Scientist: The target is a bacterial protein of unknown function, DUF3310: MSGDSKVNHPSHYNQGRLEVIDAIEGLELGFHEGNVLKYIARYKCKNGTEDLQKARWYLDRLIESESAKDCETEKLNG

The starting binder is an antibody Fv: VH: QVQLQQSGPRLVRPSQTLSLTCAISGDSISSILAAWSWIRQSPSRGLEWLGRTAAGYNPYNDYAVSVKSRITVNPDTSRNQFTLQLNSVTPEDTALYYCARIPSEDEDEGGDYFQYWGQGTLVTVSS VL: QSALTQPASVSGSPGQSITISCTGTSSDVGYLNLVNWYQQHPDKAPKVLLYEVNQRASGVSSRFSGSKSGNTASLTISGLQAEDQADYHCSSVASPSKTVFGGGTKLTVL

The predicted pose of the binder on its target:
Amino acid sequence: MSGDSKVNHPSHYNQGRLEVIDAIEGLELGFHEGNVLKYIARYKCKNGTEDLQKARWYLDRLIESESAKDCETEKLNG
Amino acid sequence: QVQLQQSGPRLVRPSQTLSLTCAISGDSISSILAAWSWIRQSPSRGLEWLGRTAAGYNPYNDYAVSVKSRITVNPDTSRNQFTLQLNSVTPEDTALYYCARIPSEDEDEGGDYFQYWGQGTLVTVSS
Amino acid sequence: QSALTQPASVSGSPGQSITISCTGTSSDVGYLNLVNWYQQHPDKAPKVLLYEVNQRASGVSSRFSGSKSGNTASLTISGLQAEDQADYHCSSVASPSKTVFGGGTKLTVL
Repeated sequence: MSGDSKVNHPSHYNQGRLEVIDAIEGLELGFHEGNVLKYIARYKCKNGTEDLQKARWYLDRLIESESAKDCETEKLNG
Repeated sequence: QVQLQQSGPRLVRPSQTLSLTCAISGDSISSILAAWSWIRQSPSRGLEWLGRTAAGYNPYNDYAVSVKSRITVNPDTSRNQFTLQLNSVTPEDTALYYCARIPSEDEDEGGDYFQYWGQGTLVTVSS
Repeated sequence: QSALTQPASVSGSPGQSITISCTGTSSDVGYLNLVNWYQQHPDKAPKVLLYEVNQRASGVSSRFSGSKSGNTASLTISGLQAEDQADYHCSSVASPSKTVFGGGTKLTVL
């Protein structure tokens, strides 16, 4: 079945490793964004969905912070 | 070696503002791998998280609901320190105040935990 | 009042093992594996022992171990020594977003 060959990726697609710290610096991510990236980068090799849930926790922190800024902006404009 | 050194007054009158400073050595307040927190301890309430700040890219503050209306945590990048201001204090704010570092260094050192603590400052709120 | 329940005190003899519990809800201890343990000697700041339930902080003896089941986390100290006499605090992240602490446990080494 040709579908089986589509799931067999050549090994060179997994090359070009980028260290998480270099990505954080290069994209100028803050503390919460950096933790989201760390857990997304490690979950397949470490704690699976548990790490995705930790990434979500940091993302929720970021969403709360950004939502508070939107509310402050509306108060100042309104 | 990261060290946190606290300073500030130990007696504050009711309705005034409690102000404390935490000076950092061996790390930068602007580290993208750290956040910085204030915690207090009293016999009646034990340890209580108050808030945190991150001063790197995309600065961020987060405060405990119980003090959110009265608290400000400010980083000072030029002095490599951060401050706690707690307004309108009452005797219930009497506590031992700590500053602490929250790390996020590499892929193996995670979690939201208080890695290094300052020495503590006992603040009494009394007339 | 603390959000997480710990026994007020525990005791043990040198060489024994003891376990300190930290019980919360599905909104804190049961929410994520982001539970931490701190040791505090008299007149000293707390010192982290474990983070993420069972990860030992740098320089912490392997006599300290952690586990979690449902809404209860546990710190186990094996081979009790006199210097283990201290207060022990747990903490957890909570939904919707805060850090909460247990009330603390005084460990006496007999």

Where do they meet?

Colleague: On a mostly helical surface. The heavy chain covers a hydrophobic patch around I21, I24 and F31, while the light chain rests against W57. Acidic binder residues meet R42, K46 and K54. Target residues are unprefixed; H: and L: mark the heavy and light chains, each numbered sequentially. All structures and binding outcomes here are computed, not measured.

Scientist: Each trial mutates the parent, the best design so far. Is the H:L33K, H:Y57G, H:D108S variant predicted to bind more tightly?

Colleague: No, more weakly. H:K33 in CDR-H1 gains a salt bridge to E25, but CDR-H2 loses its ring against E28 and L29, and CDR-H3 its bridge to K46. The losses apparently outweigh the gain.

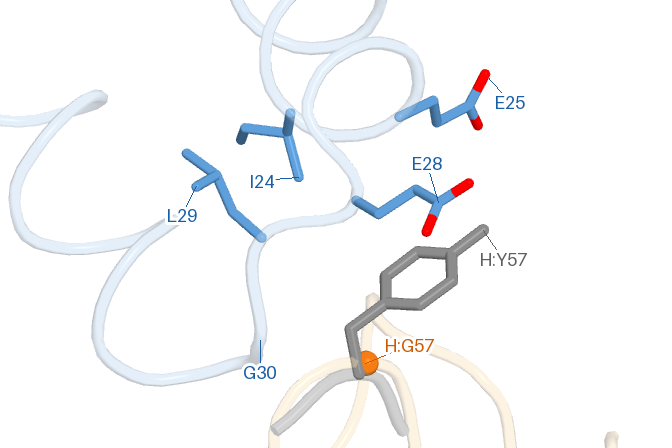
H:Y57G near E28 and L29, with the old side chain gray, the new residue orange and target residues blue. Only one of the repeated predictions is pictured each time, with dashes for its possible hydrogen bonds; only those that persist from model to model count as bonds in the text.

Scientist: L:N33G with L:Q55E would impair recognition. True?

Colleague: Not true; predicted recognition stays steady, so the parent stays. In CDR-L1, glycine trades asparagine's contacts with E50 for backbone hydrogen bonds to E50 and K54. L:E55 in CDR-L2 pairs with K46, without net benefit.

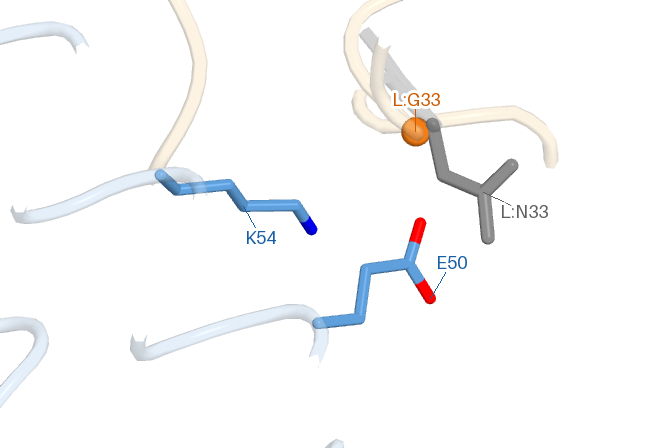
L:N33G beside E50 and K54.

Scientist: Do H:I32S and H:Y60F tend to improve or spoil binding?

Colleague: They improve predicted binding, and both carry forward. In CDR-H1, serine replaces packing against I21, I24 and E25 with a hydrogen bond to E25, plausibly suiting that carboxylate. In CDR-H2, phenylalanine touches F31 as well as H32, and nearby H:N58 gains hydrogen bonds to E66 and K69. Either mutation could be responsible.

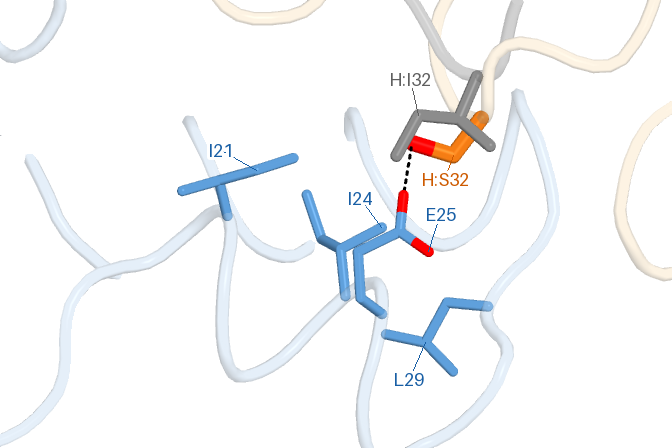
H:I32S near I21, I24 and E25.

Scientist: Say whether H:G110I, L:N33G and L:Q55E hurt or help.

Colleague: They help in the prediction, making a new parent. In CDR-H3, glycine's backbone bond to Y39 gives way to one with K38, against which isoleucine also packs. L:E55 again pairs with K46, and L:E52 gains a bridge to K38. The light-chain pair is neutral on the earlier parent, so isoleucine is the likely contributor.

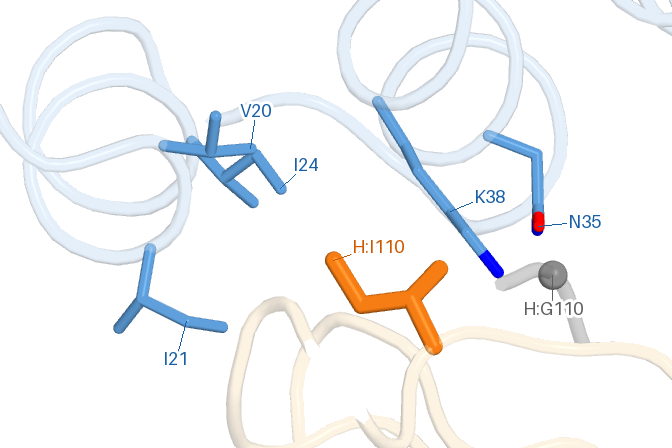
H:G110I near I24, N35 and K38, with the old binder laid onto the new pose.

Scientist: Would H:A34V, H:D108E and H:E109P strengthen the modelled grip?

Colleague: No, they are predicted to weaken it. None of the original residues holds a steady contact. Now H:V34 grazes F31, H:E108 stays unengaged, and the H:P109 backbone bonds to K38. These contacts don't explain the decline.

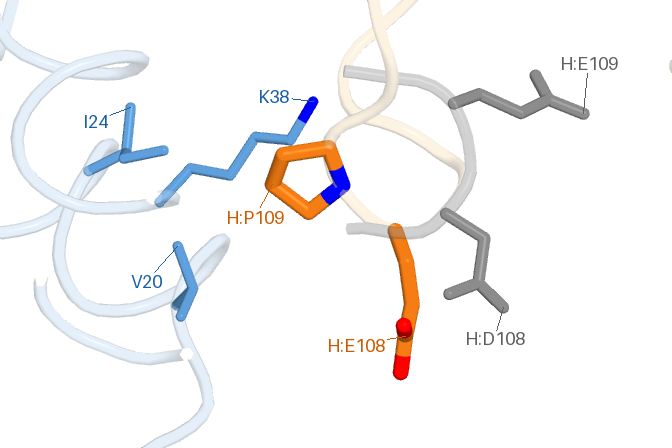
H:E109P and H:D108E with V20, I24 and K38, the old binder overlaid on the new pose.

Scientist: Does the H:Y57F, H:D112S variant bind more tightly in the model?

Colleague: No; modelled binding is weaker. Phenylalanine still lies against E28 and L29 but loses tyrosine's hydrogen bond to E25. In CDR-H3, serine keeps a faint touch on Y58 and loses one on F31. The missing hydroxyl may matter, though it isn't tested alone.

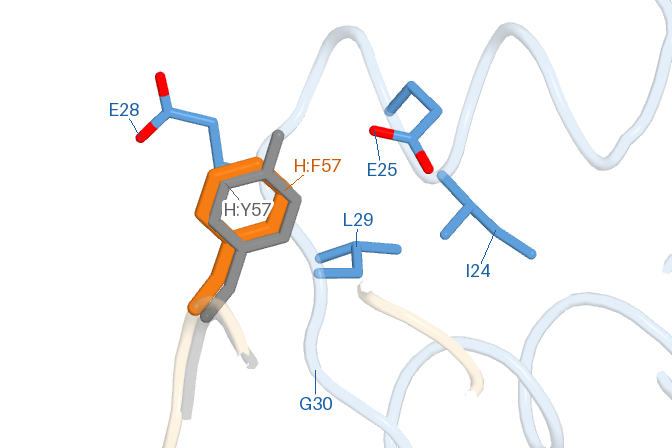
H:Y57F near E25, E28 and L29.

Scientist: H:F60N with H:D106Y would impair recognition. True?

Colleague: True, predicted recognition falls sharply. Asparagine only brushes H32 and S65, whereas phenylalanine nestles against F31 and H32, and the L:E52 bridge to K38 disappears. Neither residue at H:106 engages the target, so lost aromatic packing is the likelier cause.

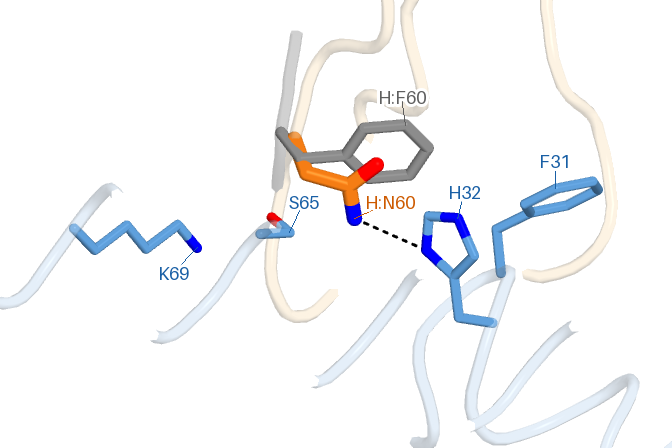
H:F60N near F31, H32 and S65.

Scientist: Do H:R52S and L:S97I improve or spoil binding?

Colleague: They are expected to spoil it. Arginine in CDR-H2 leans on F31, which serine seems too short to reach. In CDR-L3, isoleucine replaces an unengaged serine but merely skims W57 and R61, probably too little to compensate.

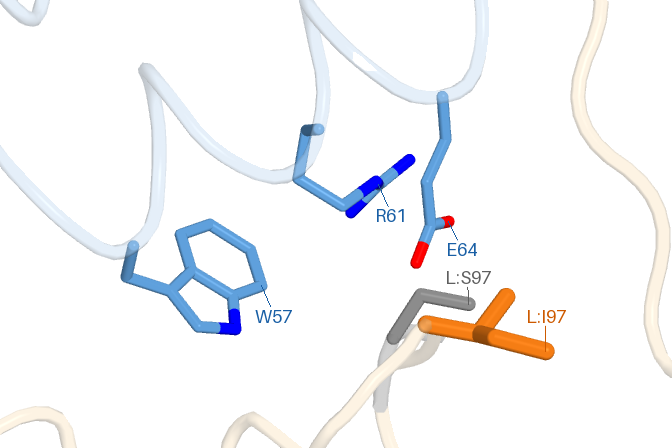
L:S97I near W57, R61 and E64.

Scientist: Does combining H:R52Y, H:S104V and L:P96E hurt or help?

Colleague: It hurts predicted binding. H:Y52 trades F31 for H32, H:V104 makes new contacts with F31, N35 and K38, and L:96 remains unengaged. But the pose shifts, breaking hydrogen bonds from H:S32 to E25 and H:N58 to E66. New contacts may cost more useful ones.

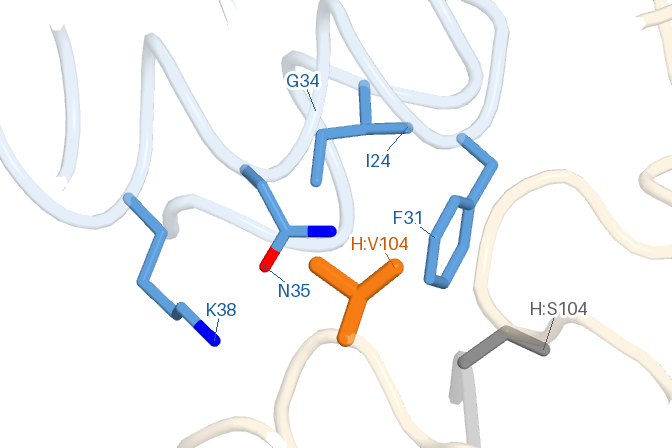
H:S104V beside F31, N35 and K38.

Scientist: Would H:S104R with H:I110V strengthen the predicted grip?

Colleague: No, it weakens in the model. Neither residue at H:104 holds the target. Valine keeps the packing against K38 but loses the backbone bond, while L:E52 loses its K38 bridge and H:S32 its E25 bond. H:E105 also approaches E25, possibly adding repulsion.

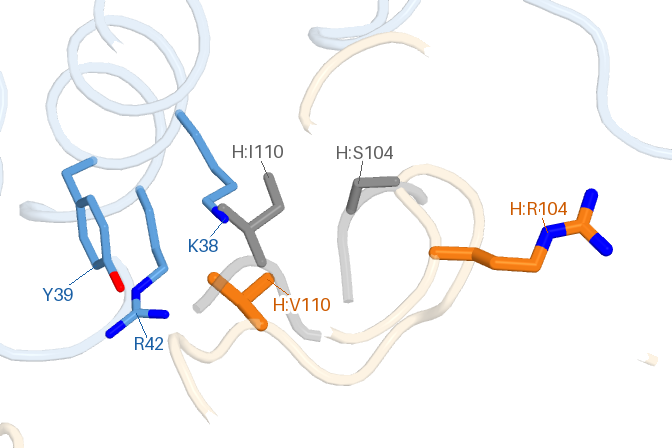
H:I110V and H:S104R with K38, Y39 and R42, the old binder overlaid on the new pose.

Scientist: Is the H:F60Y, L:V93L, L:S97D variant expected to bind more tightly?

Colleague: No; computed binding is far weaker. Tyrosine retains F31 and H32, leucine in CDR-L3 adds Y58 to its W57 contact, and L:97 stays unengaged. Packing is lost between H:N58 and E33 and between L:E52 and Y39, but that hardly explains so large a drop.

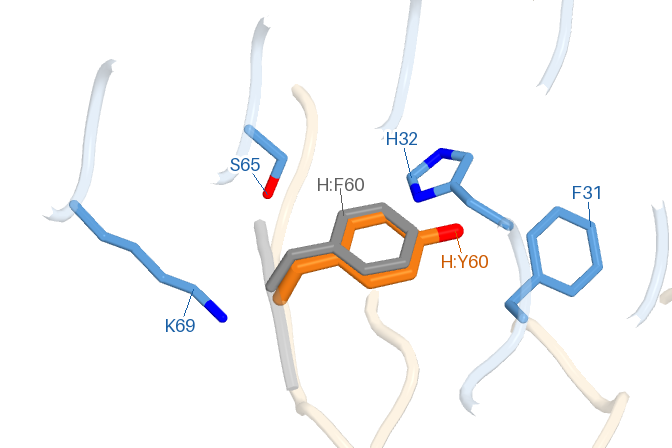
H:F60Y near F31, H32, S65 and K69.

Scientist: H:S32Y, H:P59E and L:G33E would impair recognition. True?

Colleague: True, and the predicted damage is large. Tyrosine exchanges the E25 hydrogen bond for contacts with E28 and F31. CDR-H2 loses its bonds from H:P59 to K69 and from H:N58 to E66 and K69. L:E33 gains backbone bonds but brings negative charge beside E50, which is probably unfavorable.

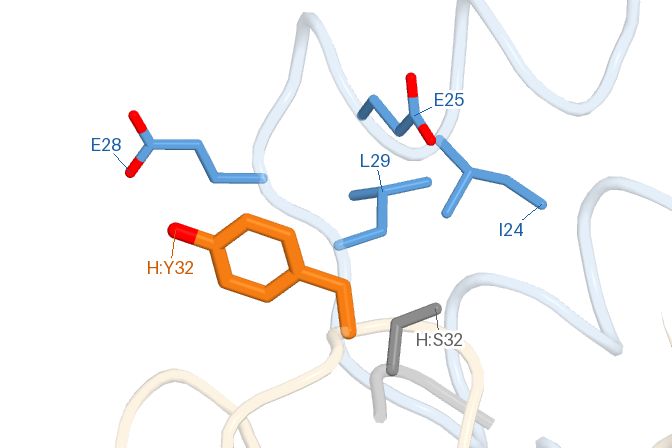
H:S32Y near E25, E28 and L29.

Scientist: Do H:I102G and L:V93L tend to improve or spoil binding?

Colleague: They improve modelled binding, and both join the parent. Glycine in CDR-H3 gives up contact with F31, but H:I110 now reaches F31 and I24, and H:L33 reaches I21. Removing bulk may let the loop settle closer. Leucine, like valine, rests against W57.

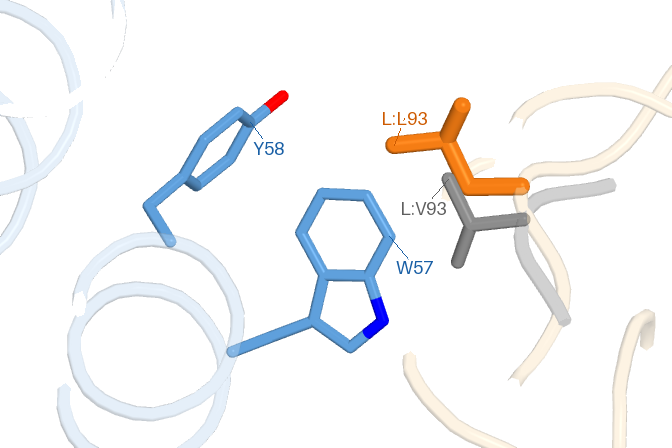
L:V93L beside W57 and Y58.

Scientist: Say whether the reversal H:G102I, together with H:D108E, hurts or helps.

Colleague: It hurts, by prediction. H:I102 regains F31 while H:I110 loses both F31 and I24, suggesting the isoleucines compete for space. H:D108E removes only a glancing contact with I21.

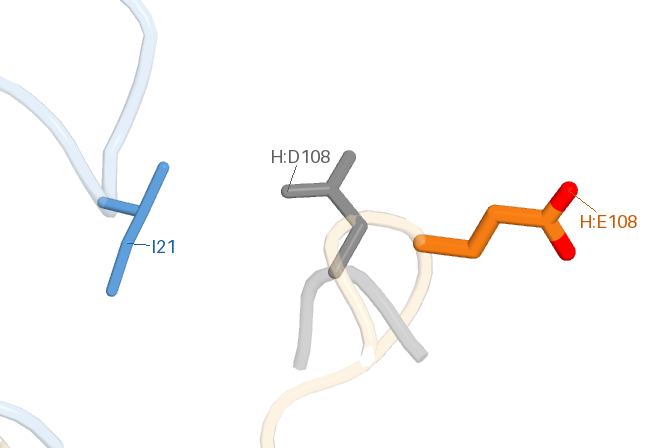
H:D108E shown with I21.

Scientist: Would H:E109P with L:L93V strengthen the computed grip?

Colleague: No, predicted binding stays roughly level, and the parent stands. Proline trades the K38 salt bridge for packing against I21, while H:D108 takes over the bridge, perhaps compensating. Valine keeps the W57 contact.

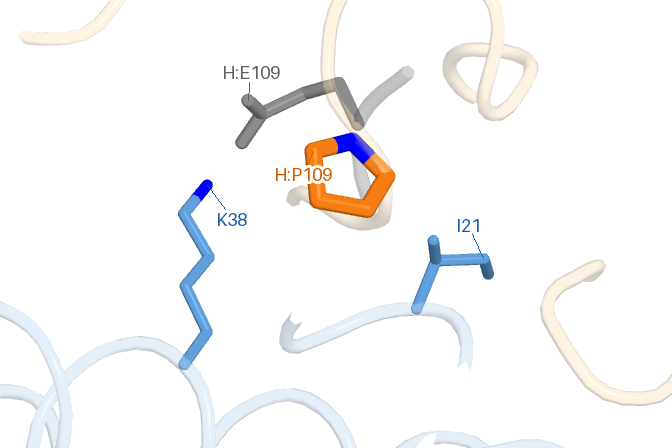
H:E109P near I21 and K38.

Scientist: Does the H:D108E, H:E109P, L:L93V variant bind more tightly in the model?

Colleague: No, modelled binding is essentially unchanged, so it isn't kept. H:E108 goes from grazing I21 to pairing with K38, as H:P109 leaves K38 for I21; valine still meets W57. Since H:E108 and L:V93 are tolerated here, H:G102 probably accounts for the earlier gain.

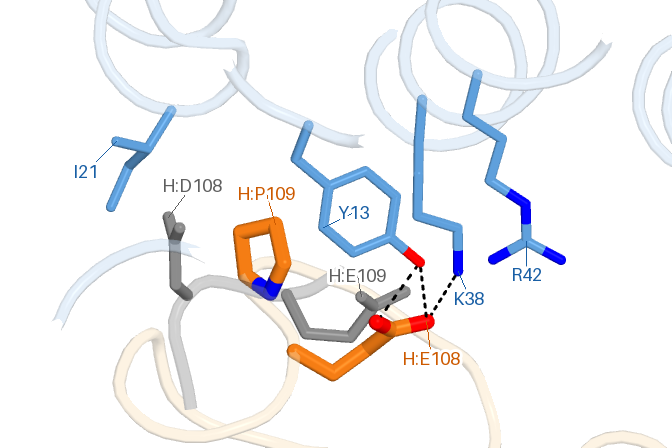
H:D108E and H:E109P near I21 and K38, with the old binder laid onto the new pose.

Scientist: Which design is best overall?

Colleague: The one carrying H:I32S, H:Y60F, H:I102G, H:G110I, L:N33G, L:Q55E and L:V93L. It is predicted to bind far better than the start, with moderate confidence in its interface. Its sequence is: VH: QVQLQQSGPRLVRPSQTLSLTCAISGDSISSSLAAWSWIRQSPSRGLEWLGRTAAGYNPFNDYAVSVKSRITVNPDTSRNQFTLQLNSVTPEDTALYYCARGPSEDEDEIGDYFQYWGQGTLVTVSS VL: QSALTQPASVSGSPGQSITISCTGTSSDVGYLGLVNWYQQHPDKAPKVLLYEVNERASGVSSRFSGSKSGNTASLTISGLQAEDQADYHCSSLASPSKTVFGGGTKLTVL

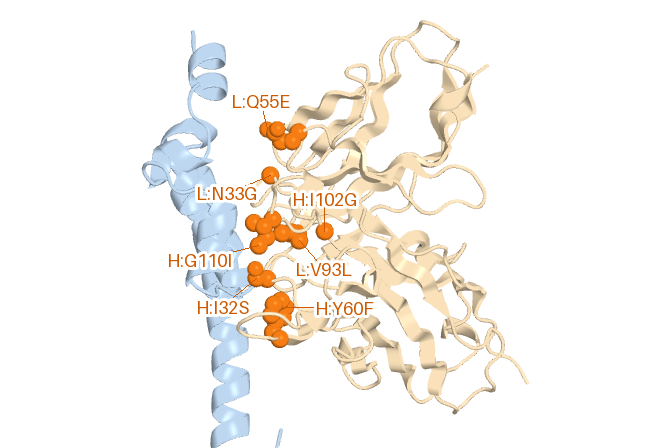
The final complex, with the target pale blue, the binder pale orange and mutated side chains as orange spheres.

Scientist: What does this target want from a binder?

Colleague: The predictions favor hydrophobic cover for F31: phenylalanine at H:60 and isoleucine at H:110, with glycine at H:102 apparently making room. Around that, they favor small hydrogen-bonding residues, H:S32 for E25 and H:N58 for E33, E66 and K69, plus H:Y57's ring against E28 and L29.

On the light chain, the favored design meets W57 with L:Y31, L:L32 and leucine at L:93, where valine also seems acceptable. Acidic side chains answer the basic patch: L:E52 pairs with K38, R42 and K54, and L:E55 with K46. Another acid can reach K38 from H:108 or H:109.

The predictions disfavor variants that shrink H:R52 or H:Y57, make H:60 more polar, put bulk at H:32 or H:102, or place an acid beside E50. Those mutations all come in combinations, so each warning is an inference.